Designing a minibinder for a WapI family immunity protein

The target is a WapI family immunity protein from Bacteroidota.

Target sequence: MILKGDIGKLEIRVLKRSNSETDDYWDGNWLESEIRIDVPGFNTLYGTNLRVDDLQTFYKKLTGLQSGNINEAEFITMEEGLHLHCELVANGLIECKGKANNNTGNSLDFRLQTDLSSLHIFVNELKTILKSYPLVGSLE

Starting binder sequence: MSERDERLSRRLFYQLAKKAKQKREAGELTEDVKAYLISEGEKVAKEYGDEELLNFFIRWVNR

The predicted pose of the binder on its target:
């Protein structure tokens, strides 16, 4: 899924379930993923582990941002490989600030300015990912 | 509960669940160990207010 900014982009690629042999909530919801960030003067591509439940939370926040019910949406991952904060700053304009961490002692602080039309595309791609990787391991 | 509190709560319960799984795989998840891990989860819920995740963890440990 790609978040296009005015002068750069963020791509989150979900590749597969890390532990496809289990439907346990704690282990079955890890996703092997890649992060690509292209901004003026910097680009990076690194592997990271994401969780289905973190992506579900982000989806809910982003839909709230699109509808105007909330004015910010935050994506925080359990392993802290990516932190993204998106805020409505003007009519139809969204400022995103992020921190990428590849767990090798290196990090990138970045920013993107995007709009509601680009956000809509990103949210629809996230919805498709969540349909392909549903949350597993609910207990009764 | 704030987003920060929710994230911290989930991280702490994940660490407790990891400990429980390690003990279970080693055949060491005794009733005393379960009680200890549940008491640690109760402290997390008291600090962060995530009673729903605590109840889920208790059910999961006792599975």
């Amino acid at each position: 899924m790609i978040l296009k900014g005015d002068i750069g982009k963020l791509e989150i690629r979900v590749l597969k379930r890390s532990n496809s042999e289990t439907d346990d909530y704690w282990d079955g919801n890890w996703l092997e993923s890649e992060i690509r960030i292209d901004v003026p003067g910097f680009n990076t591509l690194y592997g990271t582990n994401l969780r289905v439940d973190d992506l579900q939370t982000f989806y809910k926040k982003l839909t709230g941002l699109q509808s105007g019910n909330i004015n910010e949406a935050e994506f925080i991952t359990m392993e802290e490989g990516l932190h993204l904060h998106c805020e409505l700053v003007a009519n139809g304009l969204i400022e995103c600030k992020g921190k990428a961490n590849n767990n090798t002692g290196n990090s990138l602080d970045f920013r993107l300015q995007t709009d509601l039309s680009s956000l809509h595309i990103f949210v629809n791609e996230l919805k498709t990912i969540l349909k392909s990787y549903p949350l597993v391991g609910s207990l009764e | 509960m704030s987003e920060r509190d929710e994230r911290l709560s989930r991280r702490l319960f994940y660490q407790l669940a990891k400990k429980a799984k390690q003990k279970r795989e080693a055949g060491e998840l005794t009733e005393d160990v379960k009680a200890y891990l549940i008491s640690e989860g109760e402290k997390v819920a008291k600090e962060y207010g995530d009673e729903e995740l605590l109840n889920f963890f208790i059910r999961w440990v006792n599975r």

All structures and binding effects here are computed rather than measured, and could be mistaken.

Is the Y14F variant predicted to bind worse than the starting design?

Result: No, they're comparable, and the starting design stays. In the binder's first helix, Y14 touches target W26, W30 and M78 and hydrogen-bonds to W30. Phenylalanine gives up that bond but also reaches target Y25 and R51, so the hydroxyl appears dispensable.

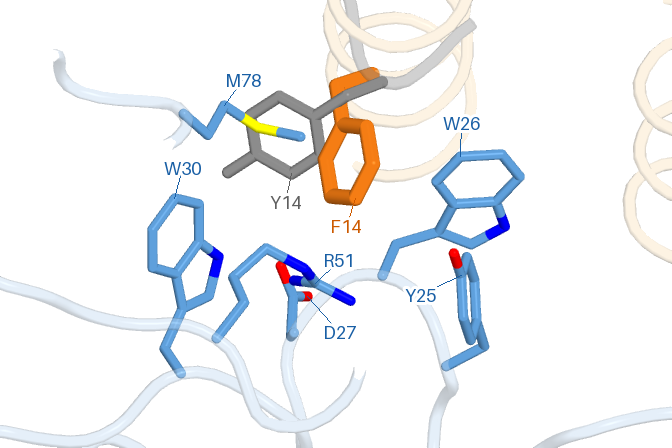
Y14F beside target W26, W30, R51 and M78, with the old side chain gray, the new one orange and target residues blue. These views use one predicted model apiece and draw its polar contacts as dashes; a bond that most other predictions lack is treated as absent in the text.

What is the predicted effect of F56S/W60Y on binding?

Result: Positive, and strongly so; this becomes the working design. In the binder's third helix, F56 lies against target Y25, W26 and L139. Serine loses Y25 but adds hydrogen bonds to W26 and the L139 backbone. Y60 hydrogen-bonds to target D27, whereas tryptophan bonds to D24. Binder K18, F57 and R59 also gain contacts, while Y14 leaves W26. Smaller, polar side chains may seat this helix better, though the mutations share the credit.

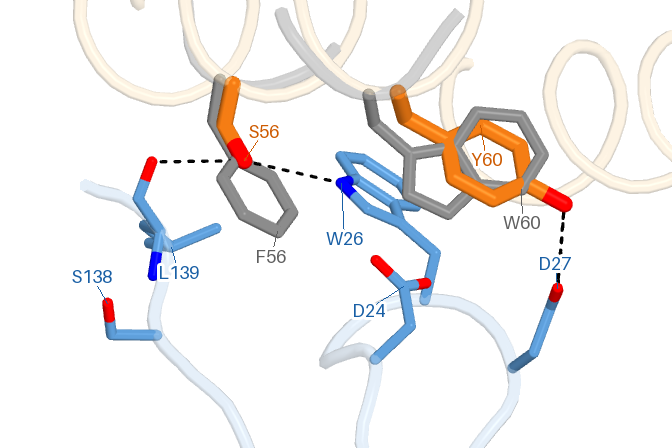
F56S/W60Y near target D24, W26, D27 and L139, with the old binder laid onto the new pose.

Is R11F/F13L predicted to be affinity-enhancing, affinity-reducing or neutral?

Result: Affinity-reducing, by a wide margin. Binder R11 forms a salt bridge with target E80, but uncharged phenylalanine meets only M78. Leucine at binder position 13 keeps the contact with target W26, and binder S56 loses its backbone bond. The missing charge pair is a plausible cause, though it is not isolated.

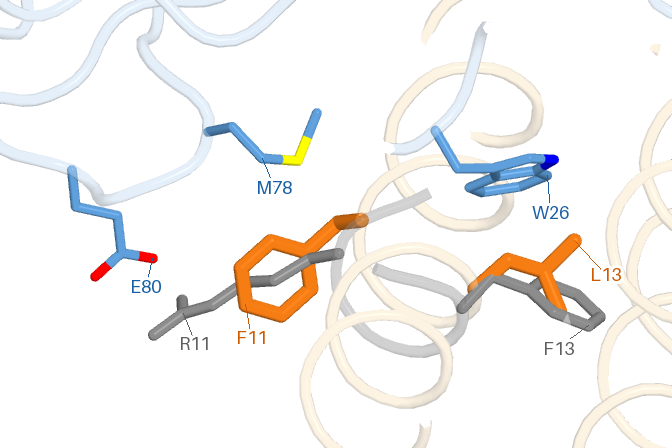
R11F/F13L with target W26, M78 and E80.

How does Y14V/R59I affect the computed favourability of binding?

Result: It goes down. Binder V14 touches target W26, W30, R51 and M78, without tyrosine's hydrogen bond. Binder R59 bonds to the backbone of target L139 and E140, which isoleucine's side chain cannot do, and I59 makes no lasting contact. Binder S56 also loses its L139 bond, suggesting a looser hold on the target's tail.

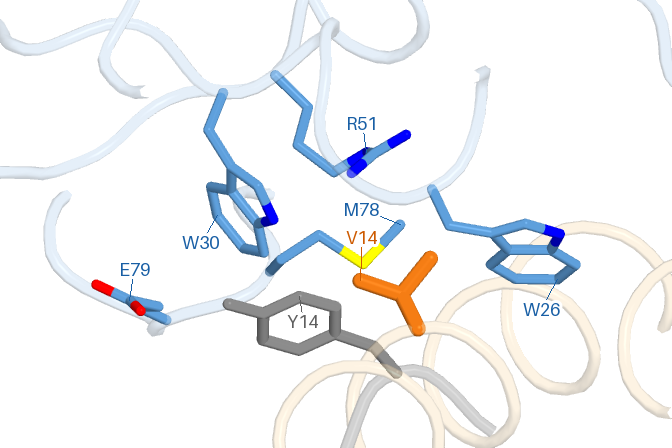
Y14V among target W26, W30, R51 and M78.

Is the Y14L variant predicted to bind worse than the working design?

Result: No, it's better, and Y14L is carried forward. Leucine drops the hydrogen bond to target W30 but adds W26 and R51 to the W30 and M78 contacts, while binder S56 loses some packing against W26. A flexible hydrophobic side chain seems to suit this largely nonpolar patch. Phenylalanine reaches these residues too in the starting design, so contacts alone don't explain leucine's gain.

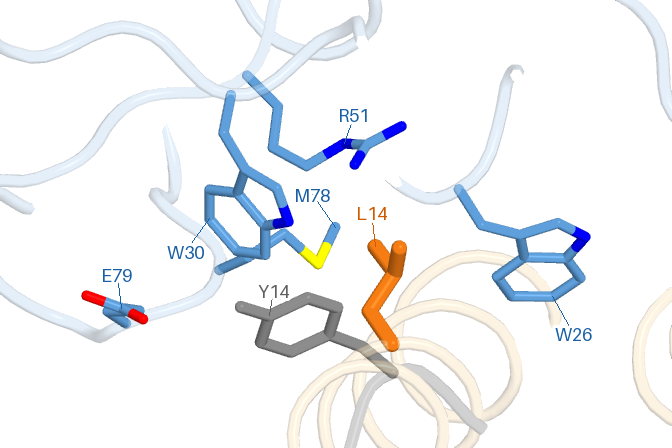
Y14L among target W26, W30, R51 and M78.

What is the modelled effect of S56R on binding?

Result: Negative. Binder S56 hydrogen-bonds to target W26 and the L139 backbone, whereas arginine bonds to the G137 backbone instead. Binder L53 and R59 lose their links to L139 as well. Like the original phenylalanine, arginine may be too large for this spot.

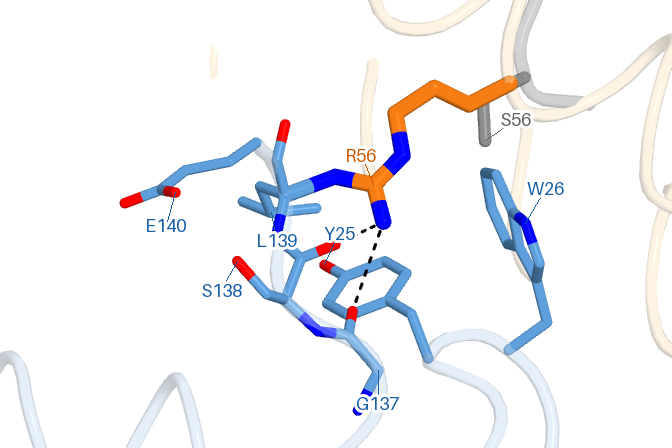
S56R near target W26, G137 and L139.

Would A17V be classed as enhancing, reducing or neutral for predicted affinity?

Result: Affinity-reducing. Both side chains at this first-helix position touch target W26. With valine, however, binder K18 loses its salt bridge to target E79, S56 its backbone bond and F57 its W26 contact, despite new packing by binder E52 and S56. The extra bulk probably nudges neighbours out of place.

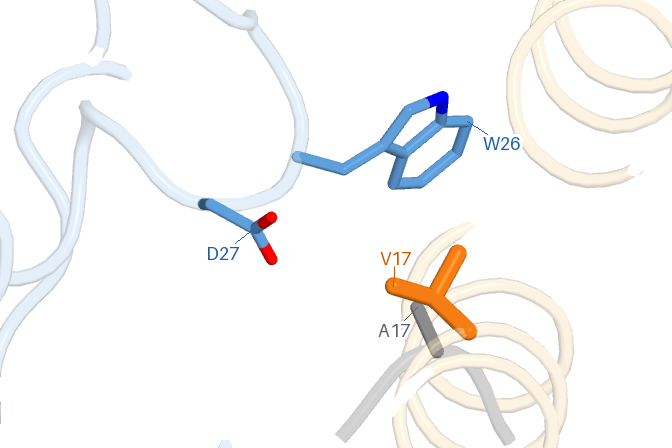
A17V beside target W26 and D27.

What happens to the computed favourability of binding with F57A/R59P?

Result: It goes down. Binder A57 still touches target W26, though with less surface to offer than phenylalanine. Proline gives up binder R59's contacts with target L139 and E140, and S56's backbone bond goes too. Proline may also distort the third helix, but either mutation could contribute.

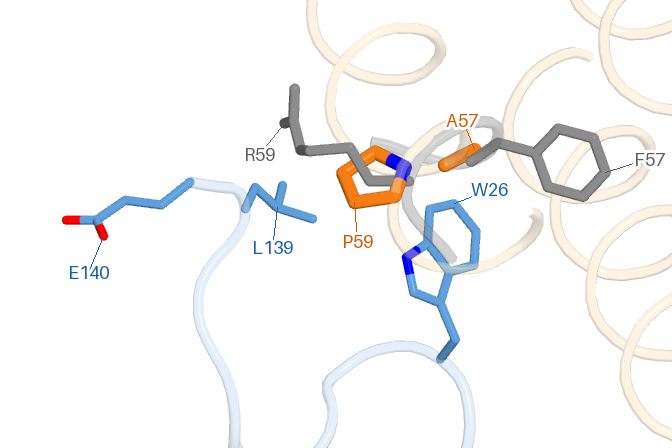
F57A/R59P with target W26, L139 and E140.

Is Y60F expected to bind worse than the working design?

Result: Yes, far worse. Binder F60 rests against target D24, W26 and D27 just as tyrosine does, but cannot hydrogen-bond to D27. A new bond from binder K21 to target N19 doesn't compensate. As only a hydroxyl is removed, this acidic loop appears to need a hydrogen-bond donor here.

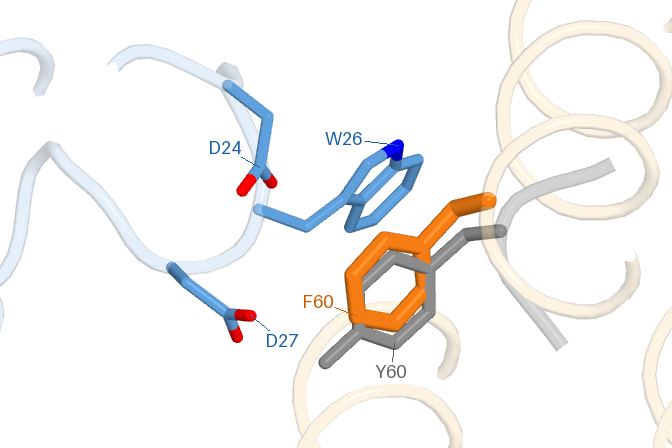
Y60F against target D24, W26 and D27.

How is R11I/F57Y predicted to affect binding?

Result: Negatively, and heavily. Isoleucine at binder position 11 keeps target M78 but loses both packing and the salt bridge with E80. Binder Y57 touches target W26, as phenylalanine does. This echoes R11F/F13L and points to the arginine, although the added hydroxyl could also cost something.

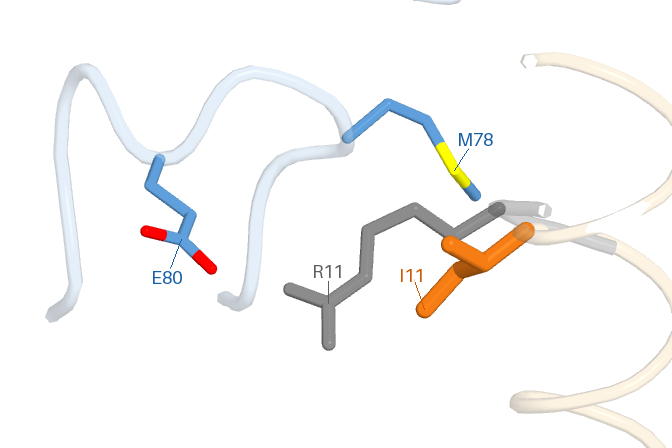
R11I near target M78 and E80.

Is K18R/F57V affinity-enhancing, affinity-reducing or neutral in the model?

Result: Sharply affinity-reducing. Binder K18 pairs with target E79, but arginine only grazes it despite having the same charge. Binder V57 still meets target W26 with a smaller side chain. The lost salt bridge, the lost aromatic ring or both may be responsible.

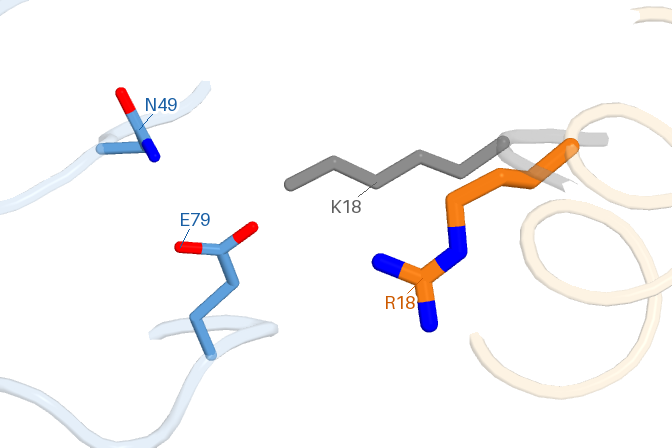
K18R near target N49 and E79.

How does the predicted favourability of binding respond to L14Q/R59L?

Result: It goes down. Glutamine at binder position 14 keeps target W26, R51 and M78 but loses W30, and brings a polar amide into a greasy patch. Binder L59 scarcely reaches target E140, and neither it nor S56 now bonds to the L139 backbone. Both changes plausibly hurt, despite contacts gained elsewhere.

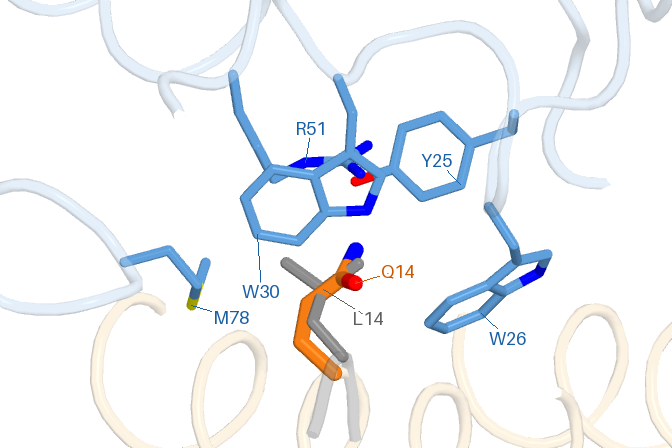
L14Q among target W26, W30, R51 and M78.

Is the R10E/Y60D variant predicted to bind worse than the working design?

Result: Yes, far worse, and the model cannot place it reliably on the target. Binder R10 forms salt bridges with target D53 and D54, and binder Y60 bonds to target D27. Both mutations would set negative charge beside acidic residues, so repulsion is likely, though the new contacts are unknown.

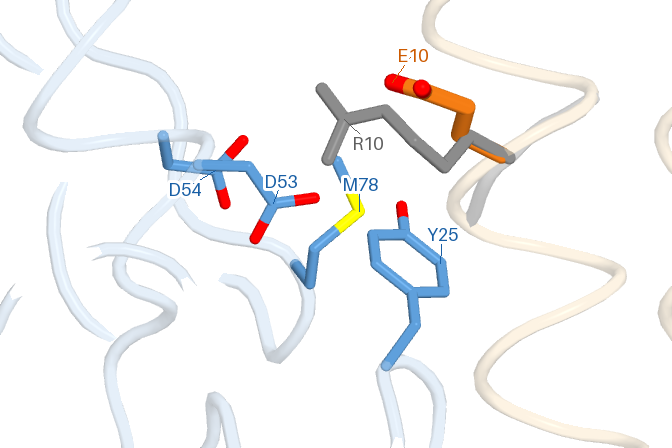
R10E near target D53 and D54, with the variant laid onto the earlier design's pose.

What verdict describes the computed effect of R11P on binding?

Result: Negative, to a large degree. Proline loses the salt bridge to target E80 and only brushes M78. Binder R7 also leaves target I76, and binder R10 loses target D54. Beyond removing a charge, proline probably disturbs the first helix.

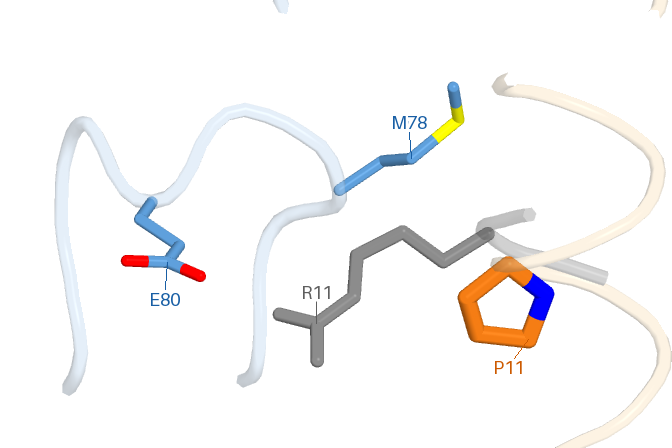
R11P near target M78 and E80.

Should K18H be classified as enhancing, reducing or neutral for modelled affinity?

Result: Affinity-reducing. Histidine, shorter and mostly uncharged, makes no persistent target contact, so binder K18's salt bridge to target E79 disappears. Together with the arginine variant, this suggests that both lysine's charge and its shape matter.

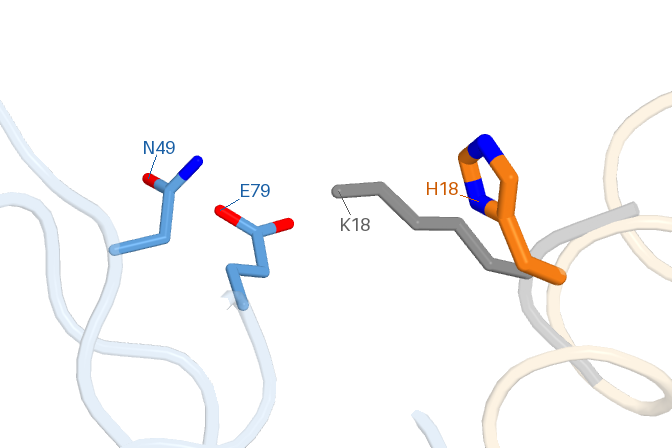
K18H near target N49 and E79.

How is the predicted favourability of binding affected by R10K/L53R?

Result: It goes up, and both mutations join the working design. Binder K10 keeps the salt bridges to target D53 and D54, remains near the like-charged R51, and adds contact with M78. Binder R53 lies along target W26 and L139, as leucine does. Binder K21 gains a bond to target N19, and S56 regains packing against W26. Added positive charge may suit this acidic surface, but neither mutation is tested alone.

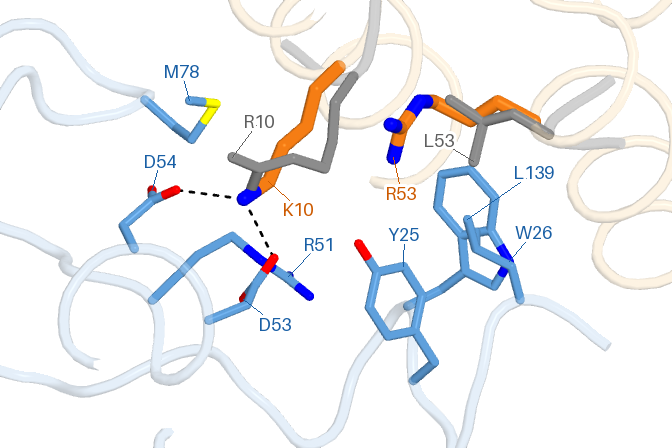
R10K/L53R with target W26, R51, D53, D54, M78 and L139.

This last design is the best overall. It carries R10K/Y14L/L53R/F56S/W60Y and is predicted to bind far better than the starting design, with a confidently modelled interface.

Final binder sequence: MSERDERLSKRLFLQLAKKAKQKREAGELTEDVKAYLISEGEKVAKEYGDEERLNSFIRYVNR

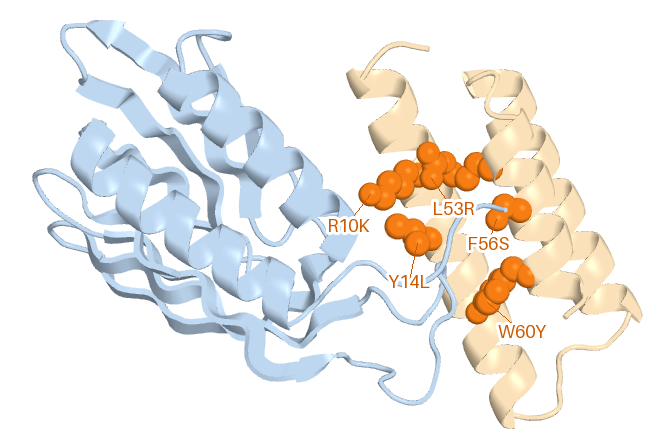
The whole final complex, with the target pale blue, the binder pale orange and side chains that differ from the start as orange spheres.

The predictions favour a binder that surrounds target W26 and complements the acidic residues nearby. On the first helix, they favour leucine at 14 against target W26, W30 and M78, a small alanine at 17, and positive charges: K10 for target D53 and D54, R11 for E80, and K18 for E79. On the third helix, they favour tyrosine at 60 to bond with target D27, and a small polar serine at 56 to bond with W26 and the L139 backbone. Binder R53, F57 and R59 also appear worth keeping, though they are only changed alongside other mutations. The predictions argue against added bulk at 17 or 56, removing the hydroxyl at 60, breaking the salt bridges, placing acids opposite the target's aspartates, and putting proline in either contacting helix.